# Side-chain recognition in a nanobody interface

The target was a DUF2622 domain-containing protein from an unclassified Janthinobacterium.

Target sequence, possibly a single domain: MAYFTTRVELHGASAADYTLLHEKMEAMGFTDTIVGDNGVRFKMSPGEYNFEGTATIEQVGLAAKAAATQTNRNWAVFVSEAVKRSWEGLQII

Starting nanobody, numbered sequentially: QVKLQESGGGLVQPGGSLRLSCASSVPISRFIFMGWYRQAPGKQRELVAGIFRNGITEYADSVKGRFTISRDDAKNTVFLQMNSLTTEDTAVYYCNALSGSGRTFSFYWGQGTQVTVSS

Backbone model:
Amino acid sequence: MAYFTTRVELHGASAADYTLLHEKMEAMGFTDTIVGDNGVRFKMSPGEYNFEGTATIEQVGLAAKAAATQTNRNWAVFVSEAVKRSWEGLQII
Amino acid sequence: QVKLQESGGGLVQPGGSLRLSCASSVPISRFIFMGWYRQAPGKQRELVAGIFRNGITEYADSVKGRFTISRDDAKNTVFLQMNSLTTEDTAVYYCNALSGSGRTFSFYWGQGTQVTVSS
């Protein structure tokens, strides 16, 4: 089980483009939420996505690029595999 | 079930050309990415060339200008045209496809085809 934080930036994009990105990221198994140790769910920062699974960082990166490509916008994708994650100030949902 | 079958590998002299084919048992329009990876003995598998559903392509720096990836949706096939081959291109070449829906993604791999560049 590995944990990944992925940031996707779309260039020259509208709010509608980011909505489409979210749909395509969800289809690939990314979420825009993260669950704390006590079971509380938080909204991740804009453009950040959570992935938890047995995939390699290379597979997660390709999946994120594939999702971003479907928006037909230029993009940047940054993937980190995490040992730990810590957060403050995220919205509870 | 998805099956990918490579063909077109073999022995070729330096400077020669080969064309690899990857036939899919399902329409390739289902995949958001298809690509070719290669693995030489003692090395990690690496992406050689890829093509996204929208037609965007990617190439490893070592093959740019020599290799061309293309797709034929009517034949459910992706091709890799390999020109100006060198001994450094010797490897097993694997076809790969990526799909994503239902809140998951899946990678599919062919069994590989050997390419050997030798005098």
């Amino acid at each position: 089980m590995a944990y990944f934080t992925t940031r996707v930036e779309l260039h020259g994009a509208s709010a509608a483009d980011y909505t489409l990105l979210h749909e395509k990221m969800e289809a690939m198994g990314f979420t825009d939420t993260i669950v704390g140790d006590n079971g509380v769910r938080f909204k991740m920062s804009p453009g950040e996505y959570n992935f938890e699974g047995t995939a390699t960082i290379e597979q997660v990166g390709l999946a994120a690029k594939a999702a971003a490509t479907q928006t037909n916008r230029n993009w940047a994708v940054f993937v980190s595999e995490a040992v730990k994650r810590s957060w403050e100030g995220l919205q509870i949902i | 079930q998805v099956k990918l079958q490579e063909s077109g590998g073999g022995l070729v002299q330096p400077g020669g050309s080969l064309r690899l084919s990857c036939a899919s048992s399902v329409p390739i329009s289902r995949f958001i990415f298809m690509g070719w990876y290669r693995q030489a003995p003692g090395k990690q598998r690496e992406l050689v060339a890829g093509i996204f559903r929208n037609g965007i392509t990617e190439y490893a720096d070592s093959v740019k200008g020599r290799f061309t990836i293309s797709r034929d949706d009517a034949k459910n096939t992706v091709f890799l045209q390999m020109n100006s081959l060198t001994t450094e291109d010797t490897a097993v070449y694997y076809c790969n496809a990526l799909s994503g829906s239902g809140r998951t993604f899946s990678f599919y791999w062919g069994q590989g085809t050997q390419v050997t560049v030798s005098s």

All structures and changes in binding were computed, not measured.

## CDR2 and the target helix

The first trial made the substitutions F52Y+E58D in the binder. F52 had packed against target L62, A66 and T69, while binder E58 formed a salt bridge with target K65. The edited binder was predicted to bind about as strongly, so the starting design remained the incumbent, the best so far. Y52 kept A66 and T69, but the shorter D58 made no steady contact. New packing between binder I56 and target T69 may have offset the losses.

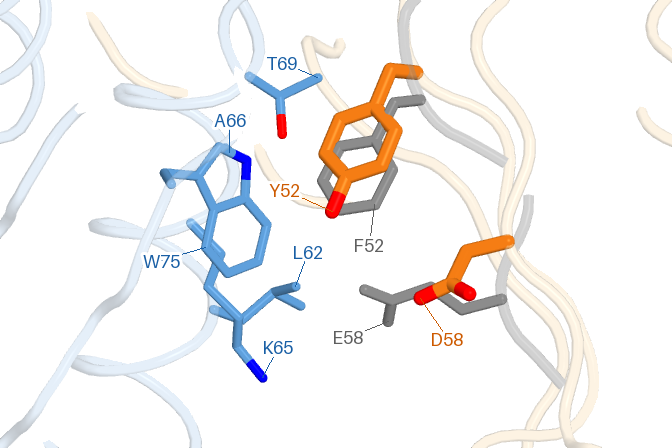
F52Y+E58D near target L62, K65, A66 and T69, with old side chains gray, new ones orange and target residues blue. In every panel, a dashed line is a polar contact in that particular model; the discussion ignores those that don't recur across predictions.

## CDR3 and the surface around target M28

G100L added a side chain where glycine had only grazed target A27 and M28. Computationally, this binder compared very favorably with the incumbent and replaced it. L100 packed on M28 and the pose shifted: binder Y37 gained a hydrogen bond to target E58, while binder L98 left M28, among other changes. Leucine probably helped by covering the nonpolar methionine, though the rearrangement may also have contributed.

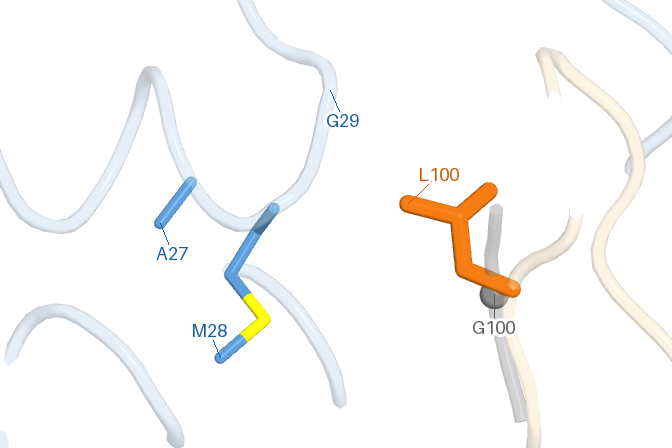
G100L beside target A27, M28 and G29, with the old binder laid onto the new pose.

Next came F52Y+F105L. F52 lay against target L62, K65 and A66. F105 packed among target F51, A55, Q59, V60 and A63, with a backbone hydrogen bond to T54. The predicted binding outlook was positive, and this design became the incumbent. L105 kept all those contacts, Y52 exchanged L62 for T69, and binder I32 reached target A63. Leucine may have fitted the largely nonpolar pocket more easily, but neither substitution was isolated.

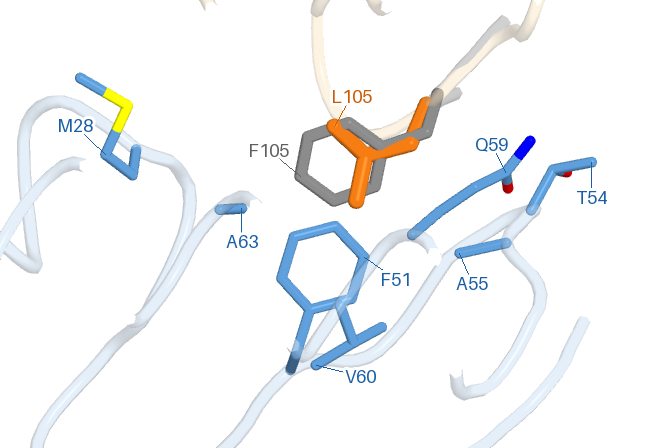
F105L among target M28, F51, T54, A55, Q59, V60 and A63.

## CDR1 and CDR2 along the helix

F33I+Y52M replaced two aromatic residues: F33, which touched target L62, and Y52, which rested on K65, A66 and T69. So edited, the binder was expected to bind far less strongly, and the incumbent stayed. No reliable pose emerged. Losing broad rings against the helix was a plausible cause, although this trial could not apportion it.

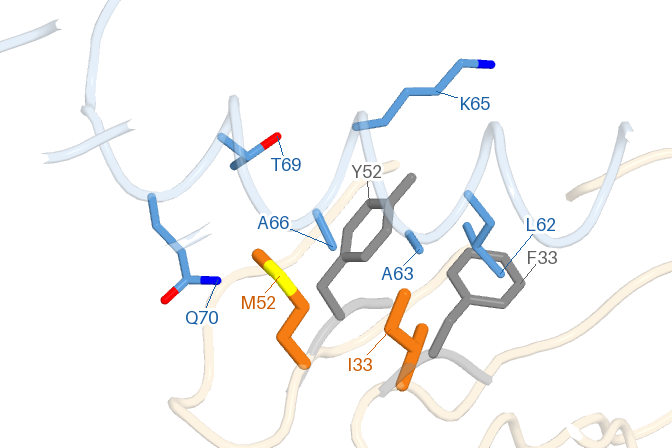
F33I+Y52M near target L62, K65, A66 and T69.

R53I altered a CDR2 residue with no steady target contact. In the calculation, it bound comparably to the incumbent and was not adopted. I53 merely brushed target M28 and Q70, while binder Y52 added packing on L62 and a hydrogen bond to K65. Position 53 seemed too peripheral for either side chain to matter much.

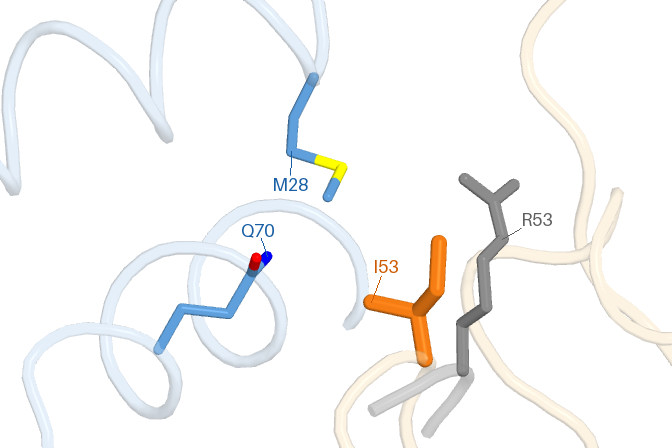
R53I near target M28 and Q70.

## CDR3 against target Q59 and L62

L98R put a positive charge in place of a leucine that packed on target Q59 and L62. Its predicted outlook was strongly negative, and it was set aside. The model found no convincing pose, perhaps because a long, charged side chain was hard to accommodate against L62.

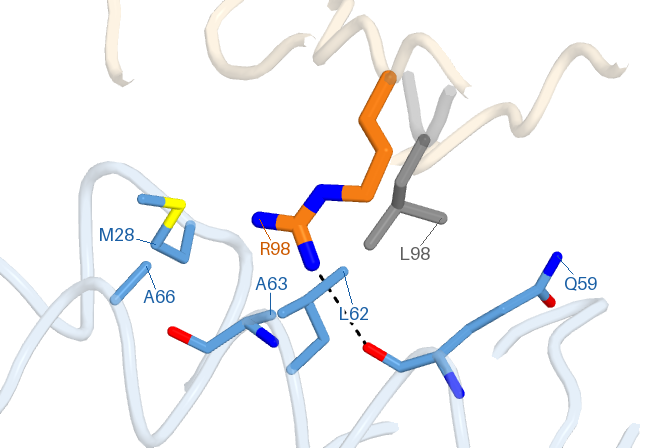
L98R near target M28, Q59, L62, A63 and A66.

L98F exchanged the same leucine for a larger nonpolar residue. This binder was predicted to bind much less strongly, leaving the incumbent in place. F98 only skimmed target M28, L62, A63 and A66. Binder N54 and I56 reached target Q70, but the binder lost its I32 contact with A63, its F33 contact with L62 and its Y37 hydrogen bond to target E58. The ring apparently unsettled its neighbors without packing well itself.

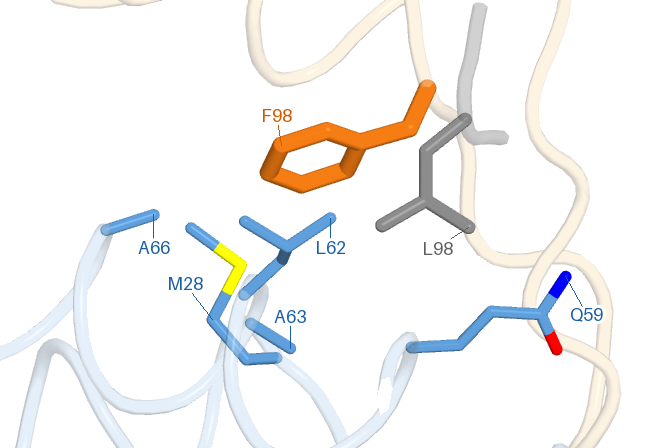
L98F near target M28, Q59, L62, A63 and A66.

F107K removed a ring that lay across target E58, Q59 and L62. Computationally, the variant compared very unfavorably with the incumbent and was dropped. It had no dependable pose. Lysine could in principle have paired with target E58, but the ring's broad packing surface probably mattered more.

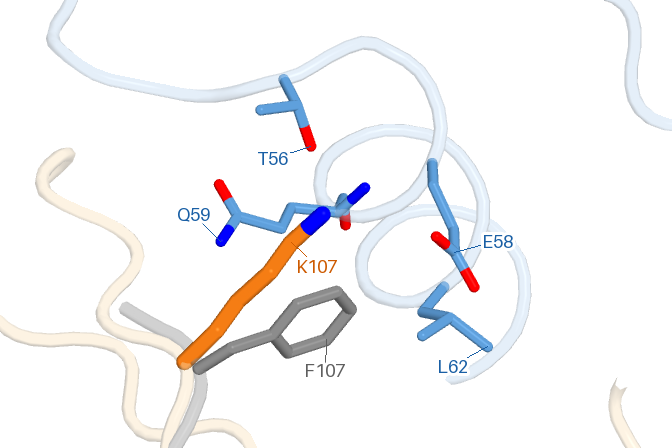
F107K near target T56, E58, Q59 and L62, with the variant laid onto the earlier pose.

L98I swapped the leucine on target Q59 and L62 for its isomer. The modelled outlook was sharply negative, so leucine stayed. The pose shifted, I98 made no steady contact, and binder I32, F33 and Y37 lost the same interactions as with L98F. Isoleucine branches closer to the backbone, which suggested that this site required a particular shape as well as nonpolar character.

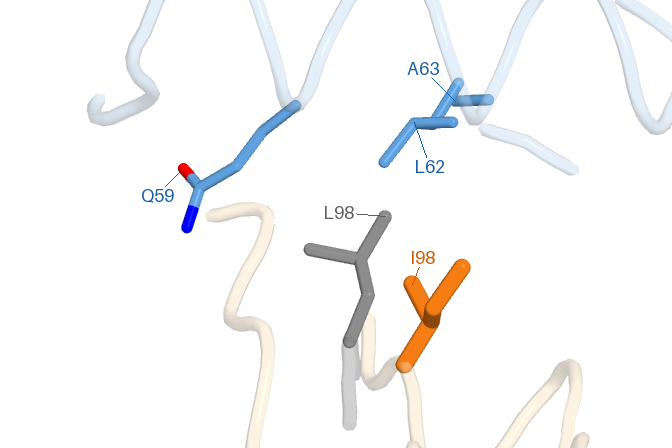
L98I near target Q59, L62 and A63.

E58Y+L98F changed both the binder's salt-bridge partner for target K65 and its leucine on Q59 and L62. The pair was expected to bind far less strongly and was not kept. In a shifted pose, Y58 packed on target T69 and F98 on M28, while the I32, F33 and Y37 interactions again disappeared. L98F alone had been similarly costly in prediction, so E58Y offered no evident rescue, and its own effect remained uncertain.

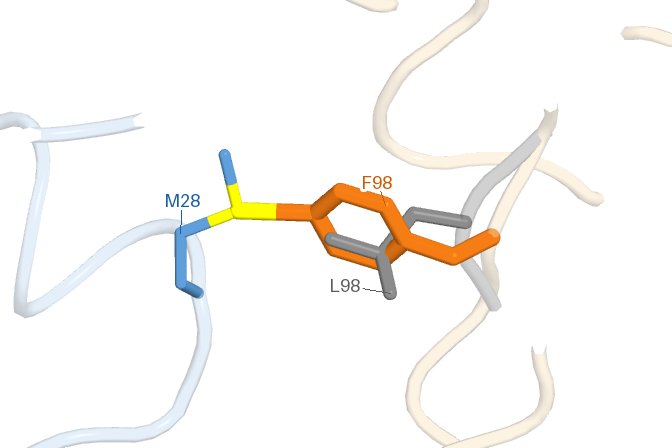
L98F beside target M28, with the old binder laid onto the new pose.

## The binder's contacts with target L62, M28 and K65

F33D introduced an acid where the CDR1 ring packed on target L62. Its computed binding fell far below that of the incumbent, which was retained. No trustworthy pose was found. Aspartate offered little nonpolar surface, and shedding water from its charge beside a leucine was probably costly.

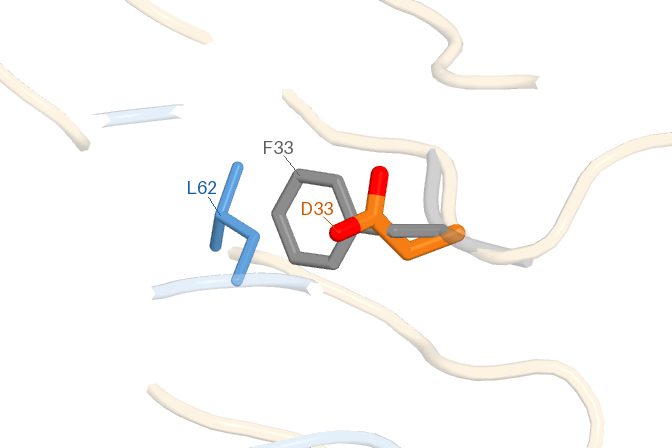
F33D beside target L62, with the variant laid onto the earlier pose.

L100Y enlarged the residue resting on target M28. The predicted outlook was strongly negative, and L100 was kept. The complex could not be placed with confidence. Since leucine had outperformed both glycine and tyrosine, the site seemed to suit an aliphatic side chain of moderate size.

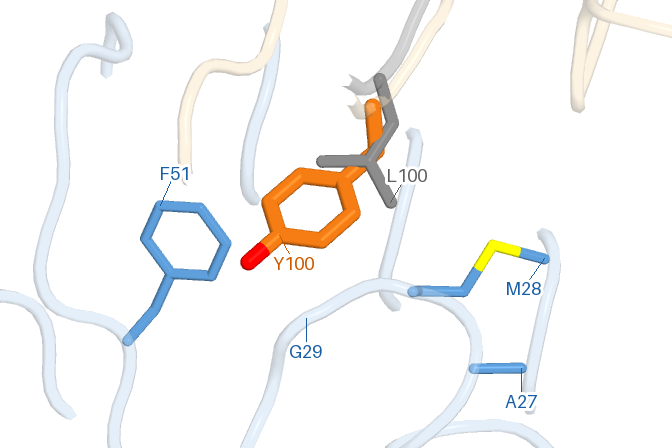
L100Y near target A27, M28, G29 and F51.

F33Q+E58Y replaced the binder's ring on target L62 and its acid paired with K65. With both substitutions, binding was predicted to be much weaker, and the incumbent stood. There was no reliable pose to inspect. The result echoed the other replacements of F33, but the missing salt bridge could also have contributed.

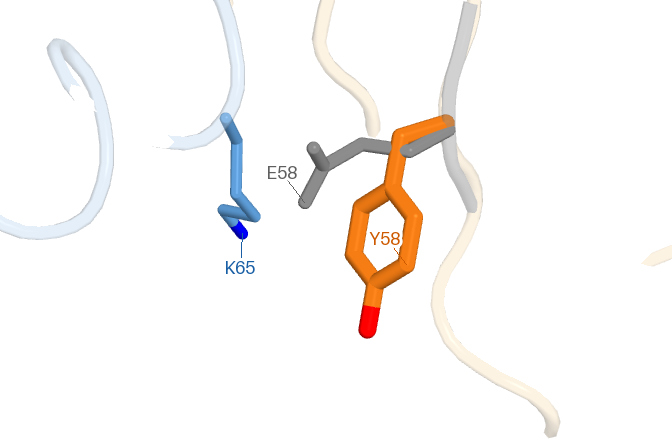
E58Y beside target K65, with the variant laid onto the earlier pose.

## Along the CDR3 loop

S106R lengthened a side chain that only grazed target Q59. Computationally, it bound on a par with the incumbent and was not carried forward. Arginine made equally slight contact with Q59, suggesting that this side chain faced mostly solvent despite its closely packed neighbors.

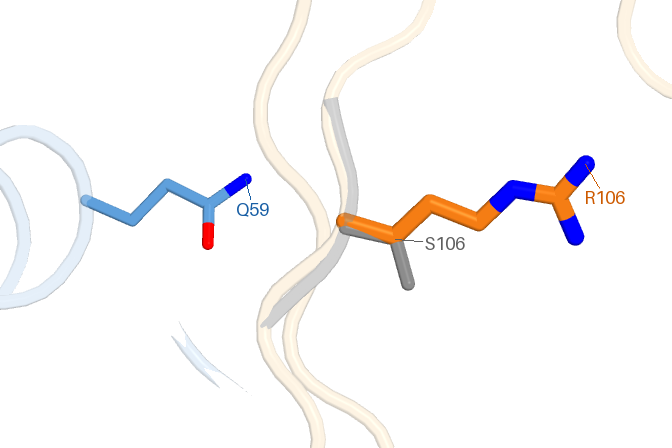
S106R beside target Q59.

L98I+L100A altered the leucine on target Q59 and L62 together with the leucine on M28. The computed outlook was very poor, and both leucines stayed. No credible pose resulted. Alanine would probably have covered less of M28, but L98I alone had already incurred a large predicted loss, so the cost of L100A was unresolved.

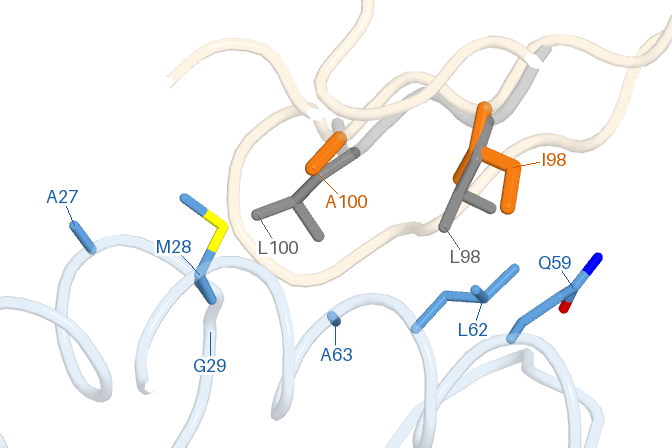
L98I+L100A near target M28, Q59 and L62, with the variant laid onto the earlier pose.

## Position 52 and the backbone pairing

Y52M by itself removed the ring lying on target K65, A66 and T69. The edited binder was expected to bind far less strongly and was discarded. It lacked a dependable pose, possibly because flexible methionine could not reproduce a flat ring's packing on the helix. This substitution could therefore have accounted for the F33I+Y52M result, leaving the effect of F33I unknown.

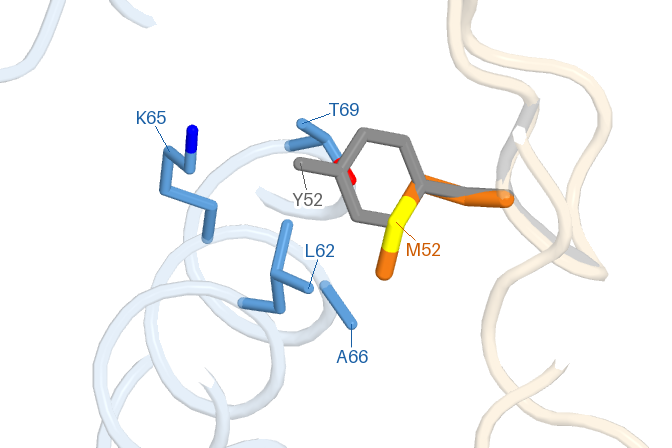
Y52M near target L62, K65, A66 and T69, with the variant laid onto the earlier pose.

Y52F+R103D removed the hydroxyl from that same ring and reversed the charge of R103, whose backbone hydrogen-bonded to target T54. In the calculation, the pair compared very unfavorably with the incumbent, which remained. No pose was reliable. Earlier designs had accommodated F52, casting some suspicion on R103D, but neither substitution was isolated, and a backbone contact did not explain a side-chain preference.

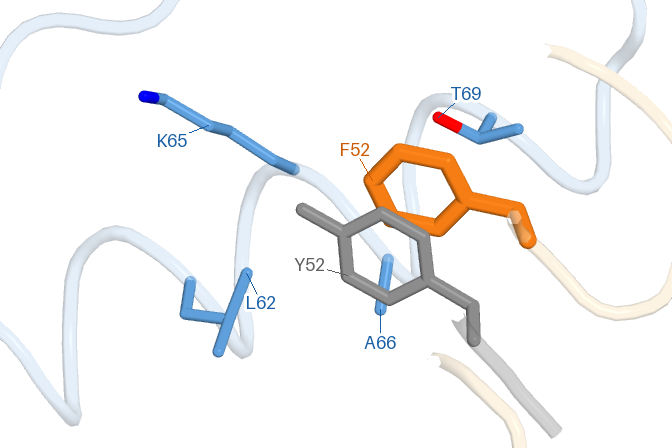
Y52F near target L62, K65, A66 and T69.

## What the target favored

The best design carried F52Y+G100L+F105L. It was predicted to bind far better than the starting nanobody, with a confidently modelled interface.

Final sequence: QVKLQESGGGLVQPGGSLRLSCASSVPISRFIFMGWYRQAPGKQRELVAGIYRNGITEYADSVKGRFTISRDDAKNTVFLQMNSLTTEDTAVYYCNALSLSGRTLSFYWGQGTQVTVSS

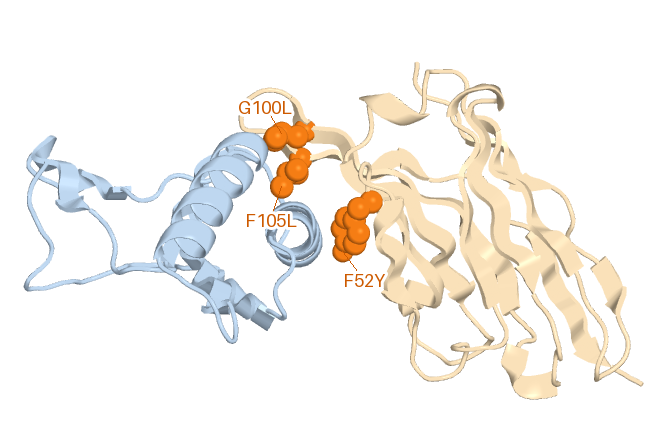
The final complex, with the target pale blue, the binder pale orange and side chains differing from the start as orange spheres.

The predictions favored closely fitted nonpolar side chains against the target's E58–Q70 helix and nearby M28. In CDR3, this meant leucine at 100 on M28, leucine at 98 on Q59 and L62, and phenylalanine at 107 alongside it. L105 occupied the pocket by target F51 and V60, though its advantage over phenylalanine was not isolated. Aromatic residues were favored at binder position 33, against L62, and at 52, against K65, A66 and T69.

Polar contacts accompanied this packing. The backbones of binder R103 and L105 bonded to target T54, binder Y37 bonded to target E58, and binder E58 paired with target K65, although that salt bridge was not shown to be essential. Positions 53 and 106 tolerated the substitutions tried without predicted gain.

The predictions argued against charges at 33, 98 or 107, methionine at 52, tyrosine at 100, and Y52F combined with R103D. Nonpolar character alone was insufficient: at 98, even isoleucine and phenylalanine were strongly disfavored.